# Editing a minibinder against a DUF3892 protein

Target, a DUF3892 domain-containing protein from a Chloroflexota bacterium: MEAGRATPSETMRQSIRVECIVRTDRVSPHYRIRAIGGRSREGEPWRLSEEAAIAAIENERATFYVEWPKGRRLDIVVGQGLGKTYLKAERDGESPETLLGLPDCG

Starting binder, 64 residues: MSEEERERERRRRRIIAQFEDKMFFLDIELFASKELKESIKIIKQMRKVTEDAIRRLEELEREQ

Predicted structure:
């Protein structure tokens, strides 16, 4: 591993801001998030399934955060419950209430 | 350099940035895919995104 290595494409891919979620109709909050999403700097909407986001976090391919309440950054982490992994904001309890409070992706 | 040339360069960079953004998320989905049918669907979407970017750049080239 080489210290100080950086390329333009790797110039600190910042943690990705999540601005919205796509919901399921499931009753359990551990299953209620189908996908996360937001808009890129260029205004392009993006979506990523919960499963892909979890895989990206666990394999250090990407990190995500939410600003909630506005101005405060909370990292999104992988939680475990009822035999399932799911996304939640750091400092949430067992239920991913911060993410569930986001607007629907449009 | 003319304003027209500057505007074309801004448009070129925007097309490329949008392409890179779309491919970034598709690459993550592909990494996470678990079945052949799913992987194939994602690669087909990557092909469509690539073809669209090429088309947009070719249109920009024809406008000069």
């Amino acid at each position: 591993m080489e210290a100080g290595r950086a390329t333009p494409s790797e110039t600190m891919r910042q943690s990705i801001r999540v601005e919205c979620i796509v919901r399921t109709d499931r009753v359990s909050p551990h299953y209620r998030i189908r996908a996360i999403g937001g808009r890129s700097r260029e205004g392009e909407p993006w979506r990523l399934s919960e499963e892909a986001a979890i895989a990206a976090i666990e394999n250090e391919r990407a990190t995500f955060y939410v600003e909630w309440p506005k101005g405060r950054r909370l990292d999104i982490v992988v939680g475990q419950g009822l035999g399932k992994t799911y996304l939640k904001a750091e400092r949430d309890g067992e239920s991913p209430e911060t993410l569930l409070g986001l607007p629907d992706c449009g | 350099m003319s304003e027209e040339e500057r505007e074309r360069e801004r448009r070129r960079r925007r097309i490329i940035a949008q392409f890179e953004d779309k491919m970034f998320f598709l690459d993550i989905e592909l990494f996470a895919s678990k079945e052949l049918k799913e992987s194939i669907k994602i690669i087909k979407q990557m092909r469509k995104v690539t073809e669209d970017a090429i088309r947009r750049l070719e249109e920009l080239e024809r406008e000069q």

The target's site includes strand residues I16, S40, E44, W46, L48 and S49, helix residues A52, A55, A56 and N59, and loop residues E42 and R61. The binder meets it with its first helix, where every edit falls.

All structures and outcomes here are computed predictions, not laboratory measurements. Each candidate is made from, and compared with, the best design so far, called the incumbent.

## Candidate 1

Do F24E and I28E damage the interface?

Result: Yes, predicted binding suffers greatly.

In the incumbent, binder F24 rests on target I16, and binder I28 on target L48, A52 and A56. The candidate finds no reliable pose, probably because charged carboxylates are costly to bury against these nonpolar residues.

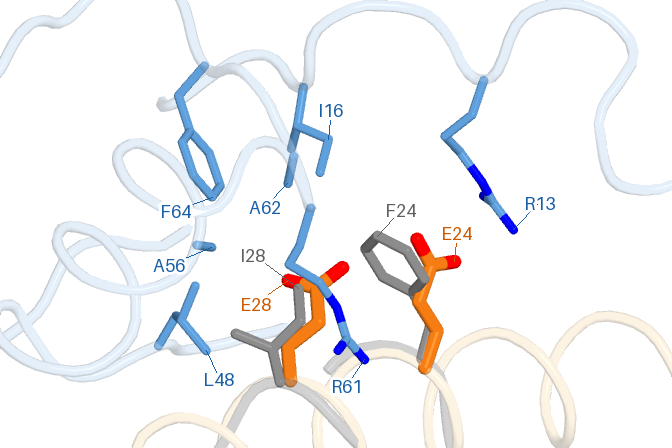
F24E and I28E, overlaid on the earlier pose near target I16, L48 and A56, with old side chains gray, new ones orange and target residues blue. Only one of the repeated predictions is pictured each time, with dashes for its possible hydrogen bonds; the description keeps to bonds found in a majority of the models.

## Candidate 2

Do K22Y and F25V improve, impair or maintain binding?

Result: They likely impair it severely.

Tyrosine cannot reproduce binder K22's salt bridge to target E44, and valine is much smaller than binder F25, which spans target I16, W46 and L48. No convincing pose emerges, and either edit could be responsible.

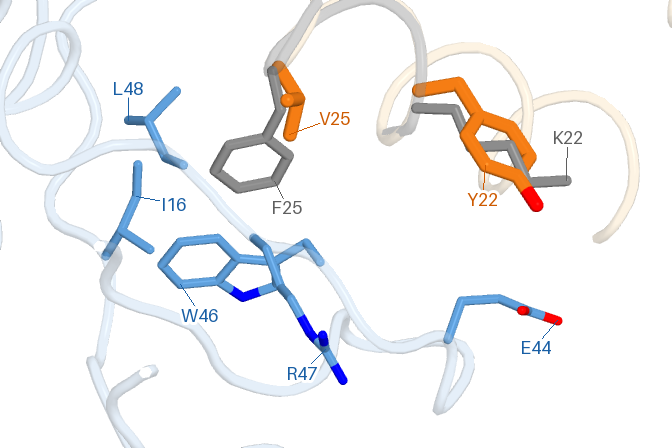
K22Y and F25V with target I16, E44, W46 and L48.

## Candidate 3

What is the binding outcome of D21Y with F24E?

Result: Greatly impaired binding is predicted.

Binder Y21 trades aspartate's hydrogen bond to target S40 for one to W46, and touches both. However, binder E24 loses target I16, and binder E29 loses its hydrogen bonds to target S49. These losses apparently outweigh the gain.

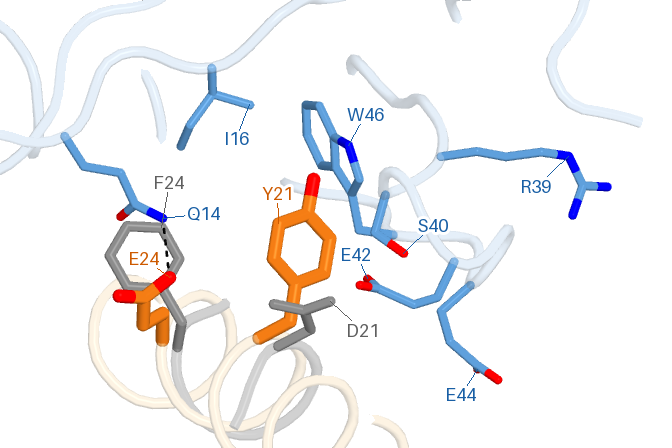
D21Y and F24E with target I16, S40 and W46.

## Candidate 4

Do A17S and D27S make this a better binder?

Result: No, it is predicted to be about the same.

Binder S17 touches target E42, as alanine does. Two salt bridges disappear, binder D27 to target R61 and binder K22 to target E44, so neither seems essential here. The edits are not kept.

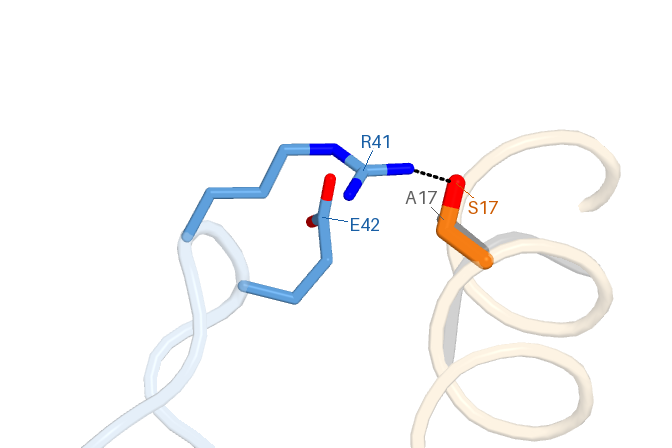
A17S beside target R41 and E42.

## Candidate 5

Would the F25L, I28R variant bind less well than the incumbent?

Result: Yes, far less well in the prediction.

Leucine removes the binder's ring from target I16, W46 and L48, while arginine brings a long, charged chain toward target L48, A52 and A56. Both plausibly spoil nonpolar packing, and no dependable pose remains.

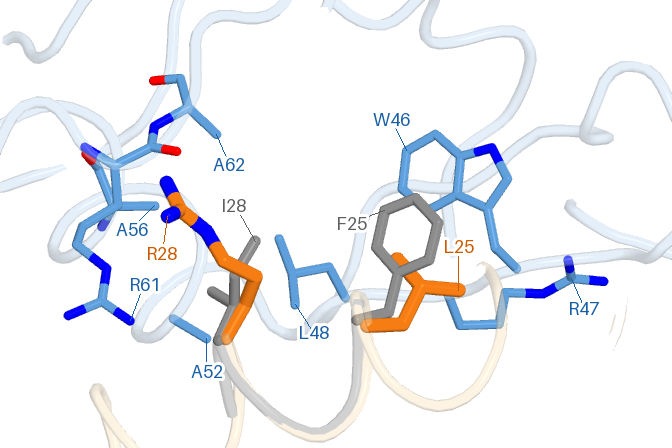
F25L and I28R, overlaid on the earlier pose near target W46, L48, A52 and A56.

## Candidate 6

Do F24K and F25V strengthen binding?

Result: No, modelled binding gets much weaker.

Binder K24 still reaches target I16, but binder V25 keeps only target W46 of the ring's partners. The pose shifts and the hydrogen bonds to target S49 vanish. New salt bridges from binder E20 and D21 to target R41 do not appear to compensate.

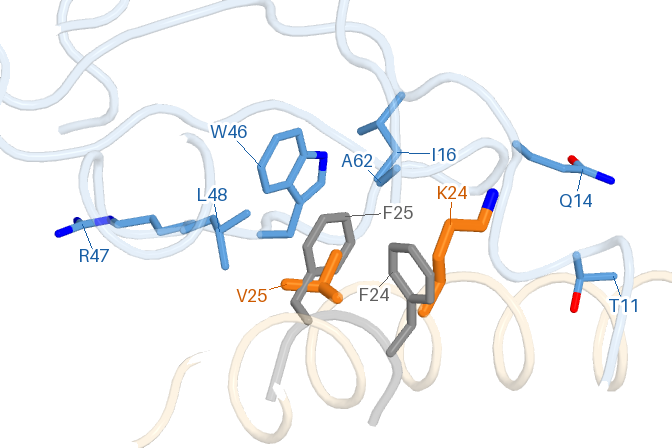
F24K and F25V with target I16, W46 and L48.

## Candidate 7

Do D21T and F31E damage the interface?

Result: No, they likely benefit binding.

Binder F31 lies against target A55, N59 and R61, and its replacement forms a salt bridge with R61, suggesting that this edge suits an acid. Binder T21 loses the hydrogen bond to target S40 but touches S40 and E44. Binder I28 also gains target R61. Neither edit can be credited alone, and both enter the new incumbent.

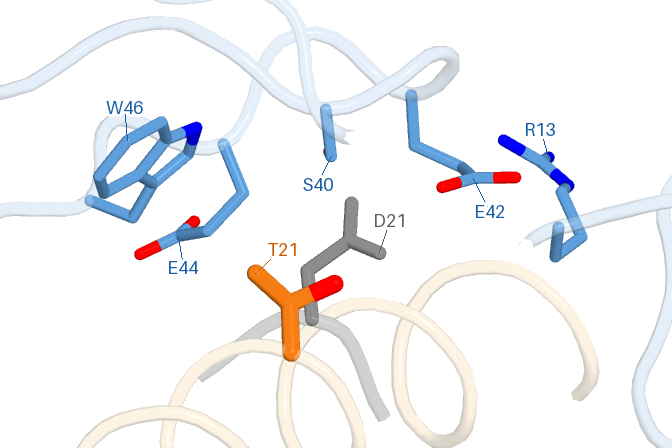
D21T with target S40, E42 and E44.

## Candidate 8

Do F25V and E29M improve, impair or maintain binding?

Result: They likely impair it greatly.

Besides shrinking binder F25, this pair removes the carboxylate of binder E29, which hydrogen-bonds to both the backbone and side chain of target S49. Methionine is a poor substitute for that polar chemistry, and the binder has no trustworthy placement.

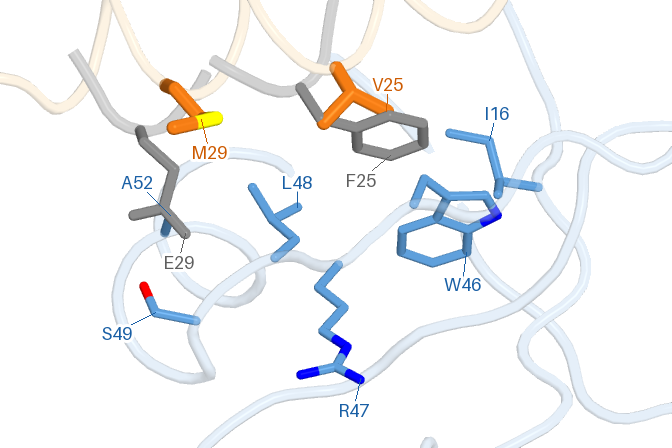
F25V and E29M with target W46, L48, S49 and A52.

## Candidate 9

What is the binding outcome of E20D with F24L?

Result: Predicted binding is essentially unchanged.

Binder position 20 makes no lasting contact with either acid. Binder L24 touches target Q14 instead of I16, so a ring seems optional at this position. The incumbent stays.

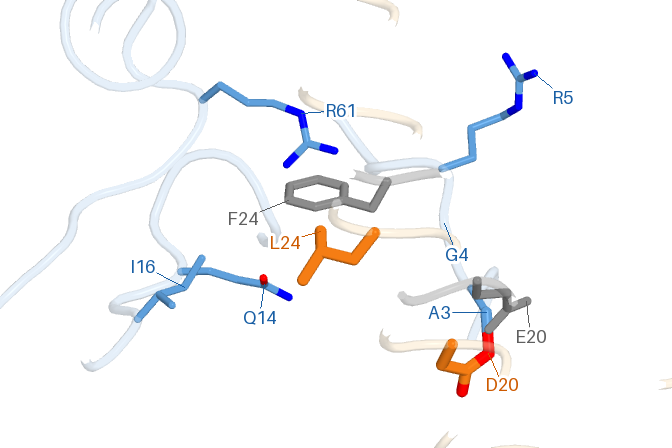
E20D and F24L with target R5, Q14 and I16.

## Candidate 10

Do K22Q and F25L make this a better binder?

Result: No, a much worse one is predicted.

Binder Q22 loses lysine's contact with target E44. Binder L25 keeps target W46 and L48, but neither it nor binder F24 now reaches target I16. Even a sizeable aliphatic residue may cover too little of this patch.

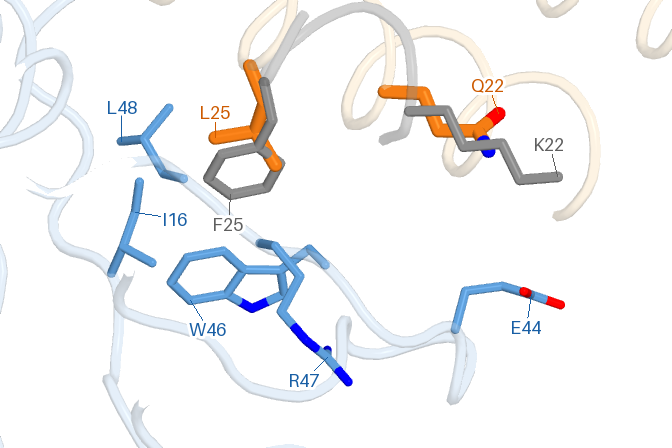
K22Q and F25L with target I16, E44, W46 and L48.

## Candidate 11

Would the E29N, E31D variant bind less well than the incumbent?

Result: Yes, it is expected to bind far less well.

Both side chains get shorter. Binder N29 hydrogen-bonds to the backbone of target R47 instead of S49. Binder D31 merely grazes target N59 and R61, with no salt bridge. Glutamate's reach may matter at either position.

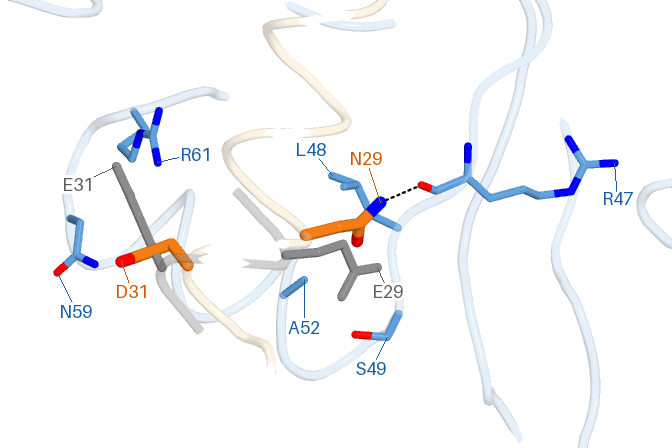
E29N and E31D with target R47, S49, N59 and R61.

## Candidate 12

Do K22E and I28L strengthen binding?

Result: No, predicted binding gets much weaker.

The binder adopts a different pose. Its E22 pairs with target R61, while its L28 leaves target L48, A52 and R61 and only brushes Q14 and S40. Placing an acid opposite target E44 could drive this move, though the edits are not separated.

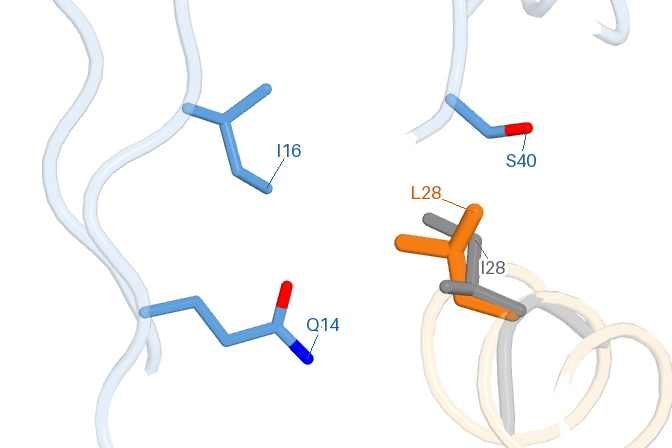
I28L near target Q14, I16 and S40, with the old binder overlaid on the new pose.

## Candidate 13

Do K22L and E29D damage the interface?

Result: Yes, binding likely suffers badly.

Binder L22 has no charge to offer target E44, and binder D29 keeps its charge but may be too short for target S49. With no reliable pose, both explanations remain inferences.

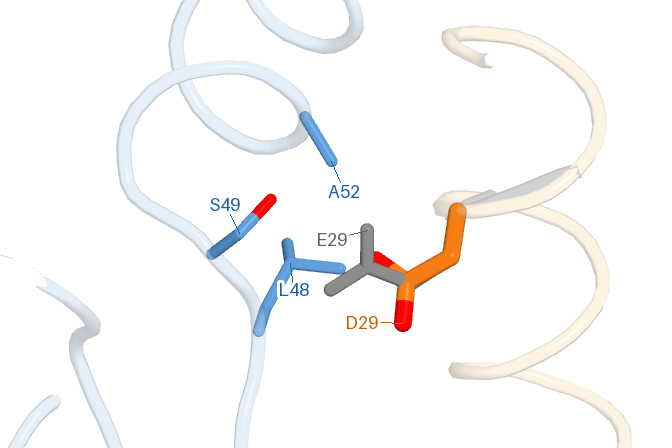
E29D, overlaid on the earlier pose near target L48, S49 and A52.

## Candidate 14

Do K22S and E31D improve, impair or maintain binding?

Result: They likely impair it sharply.

Binder D31 retains the salt bridge to target R61 this time, but binder S22 loses target E44, and binder I28 slips off target A52 and R61. Lysine's packing may count alongside its charge, since candidate 4 tolerates losing the bridge while keeping the lysine.

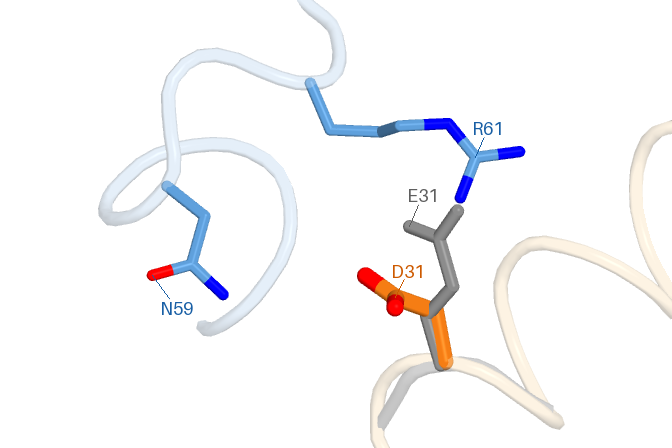
E31D with target N59 and R61.

## Candidate 15

What is the binding outcome of K22E with F25M?

Result: Severely impaired binding is predicted.

The pose changes, with binder E22 again pairing with target R61. Binder M25 sits against target Q14 and A62, away from the ring's former patch. The repeated rearrangement suggests that the charge reversal contributes.

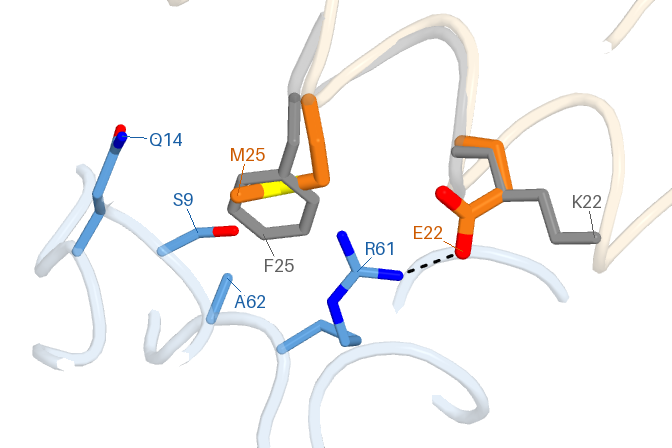
K22E and F25M near target Q14, R61 and A62, with the old binder overlaid on the new pose.

## Candidate 16

Do E20D and F25I make this a better binder?

Result: No, the prediction is for a far worse one.

Binder D20 stays clear of the target, while binder I25 touches only target W46, giving up I16 and L48. Because candidate 9 tolerates E20D, losing the ring is the likely cause.

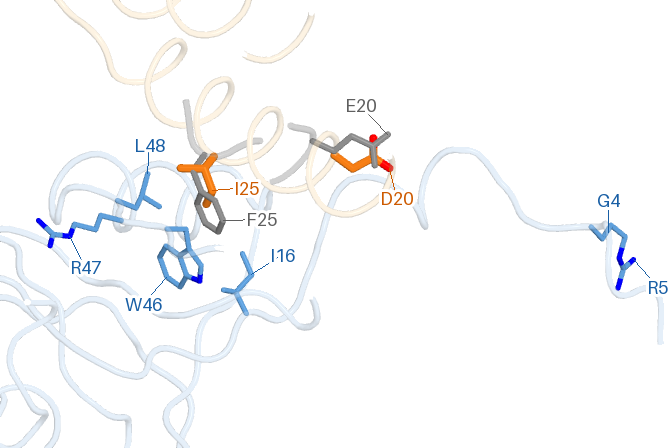
E20D and F25I with target I16, W46 and L48.

## Candidate 17

Would the Q18H, F25L variant bind less well than the incumbent?

Result: Yes, modelled binding is far poorer.

Histidine replaces binder Q18, which touches target E44, and leucine again replaces the binder's central ring. No credible pose forms. This fits the other F25 replacements and says little about histidine.

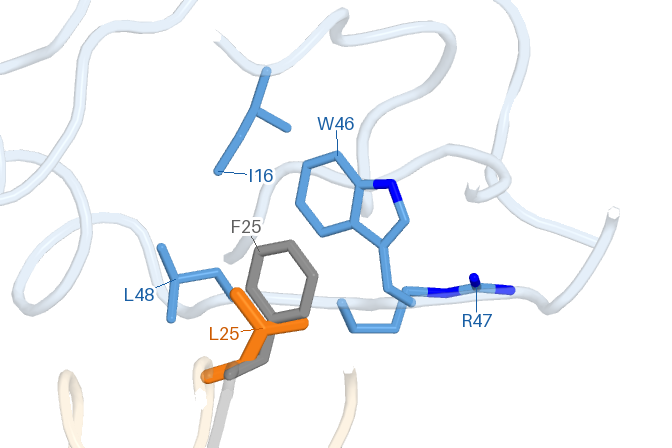
F25L with target I16, W46 and L48.

## Candidate 18

Do F25V and D27Q strengthen binding?

Result: No, binding is expected to be much weaker.

Glutamine removes the charge that binder D27 offers target R61, and no well-defined pose remains. Candidate 4 tolerates losing that bridge, so suspicion falls mainly on valine underfilling the nonpolar patch.

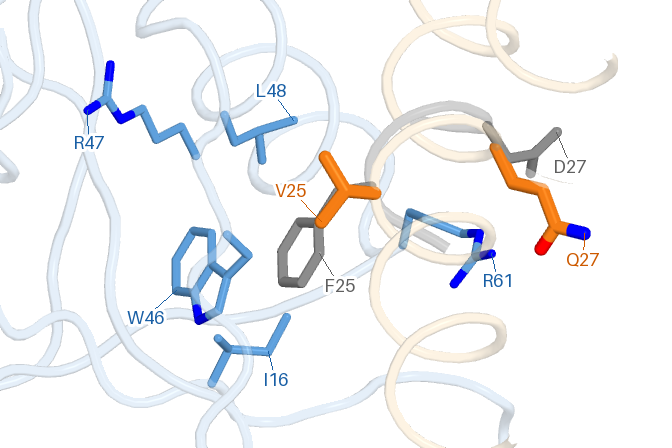
F25V and D27Q with target I16, W46, L48 and R61.

## Candidate 19

Do Q18I and I28L damage the interface?

Result: No, they likely benefit binding.

Binder I18 adds target E42 to glutamine's contact with E44, perhaps lying along their nonpolar stems. Binder L28 keeps target L48 and R61 and exchanges A52 for A56. Binder R14 gains a hydrogen bond to the backbone of target E42, while binder T21 loses its contacts.

The edits share the credit, and both are kept. Leucine's fit here points to K22E as the main problem in candidate 12.

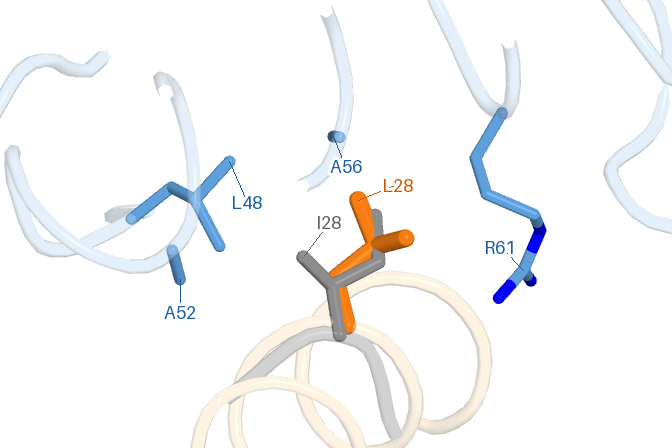
I28L with target L48, A52, A56 and R61.

## What this target wants

The best design overall is candidate 19: MSEEERERERRRRRIIAIFETKMFFLDLELEASKELKESIKIIKQMRKVTEDAIRRLEELEREQ

It carries Q18I, D21T, I28L and F31E, and is predicted to bind far better than the starting design, with a confidently modelled interface.

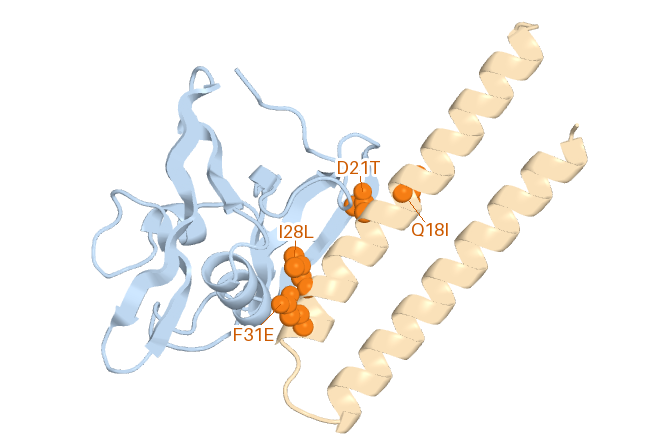
The final complex, with the target pale blue, the binder pale orange and side chains that differ from the start as orange spheres.

Because edits come in pairs, preferences at single positions are inferred. The predictions most clearly favor binder F25 across target I16, W46 and L48, as every candidate with a smaller or more flexible replacement fares far worse. Beside it, they favor leucine or isoleucine at binder position 28, and phenylalanine or leucine at 24.

Around this nonpolar center, they favor binder K22 opposite target E44, binder E29 reaching target S49, and binder E31 opposite target R61. Isoleucine suits binder position 18, near target E42 and E44. Binder positions 17, 20 and 27 appear more forgiving.

The predictions argue against charges at binder positions 24 and 28, shortening the glutamates at 29 and 31, and replacing K22, particularly with an acid.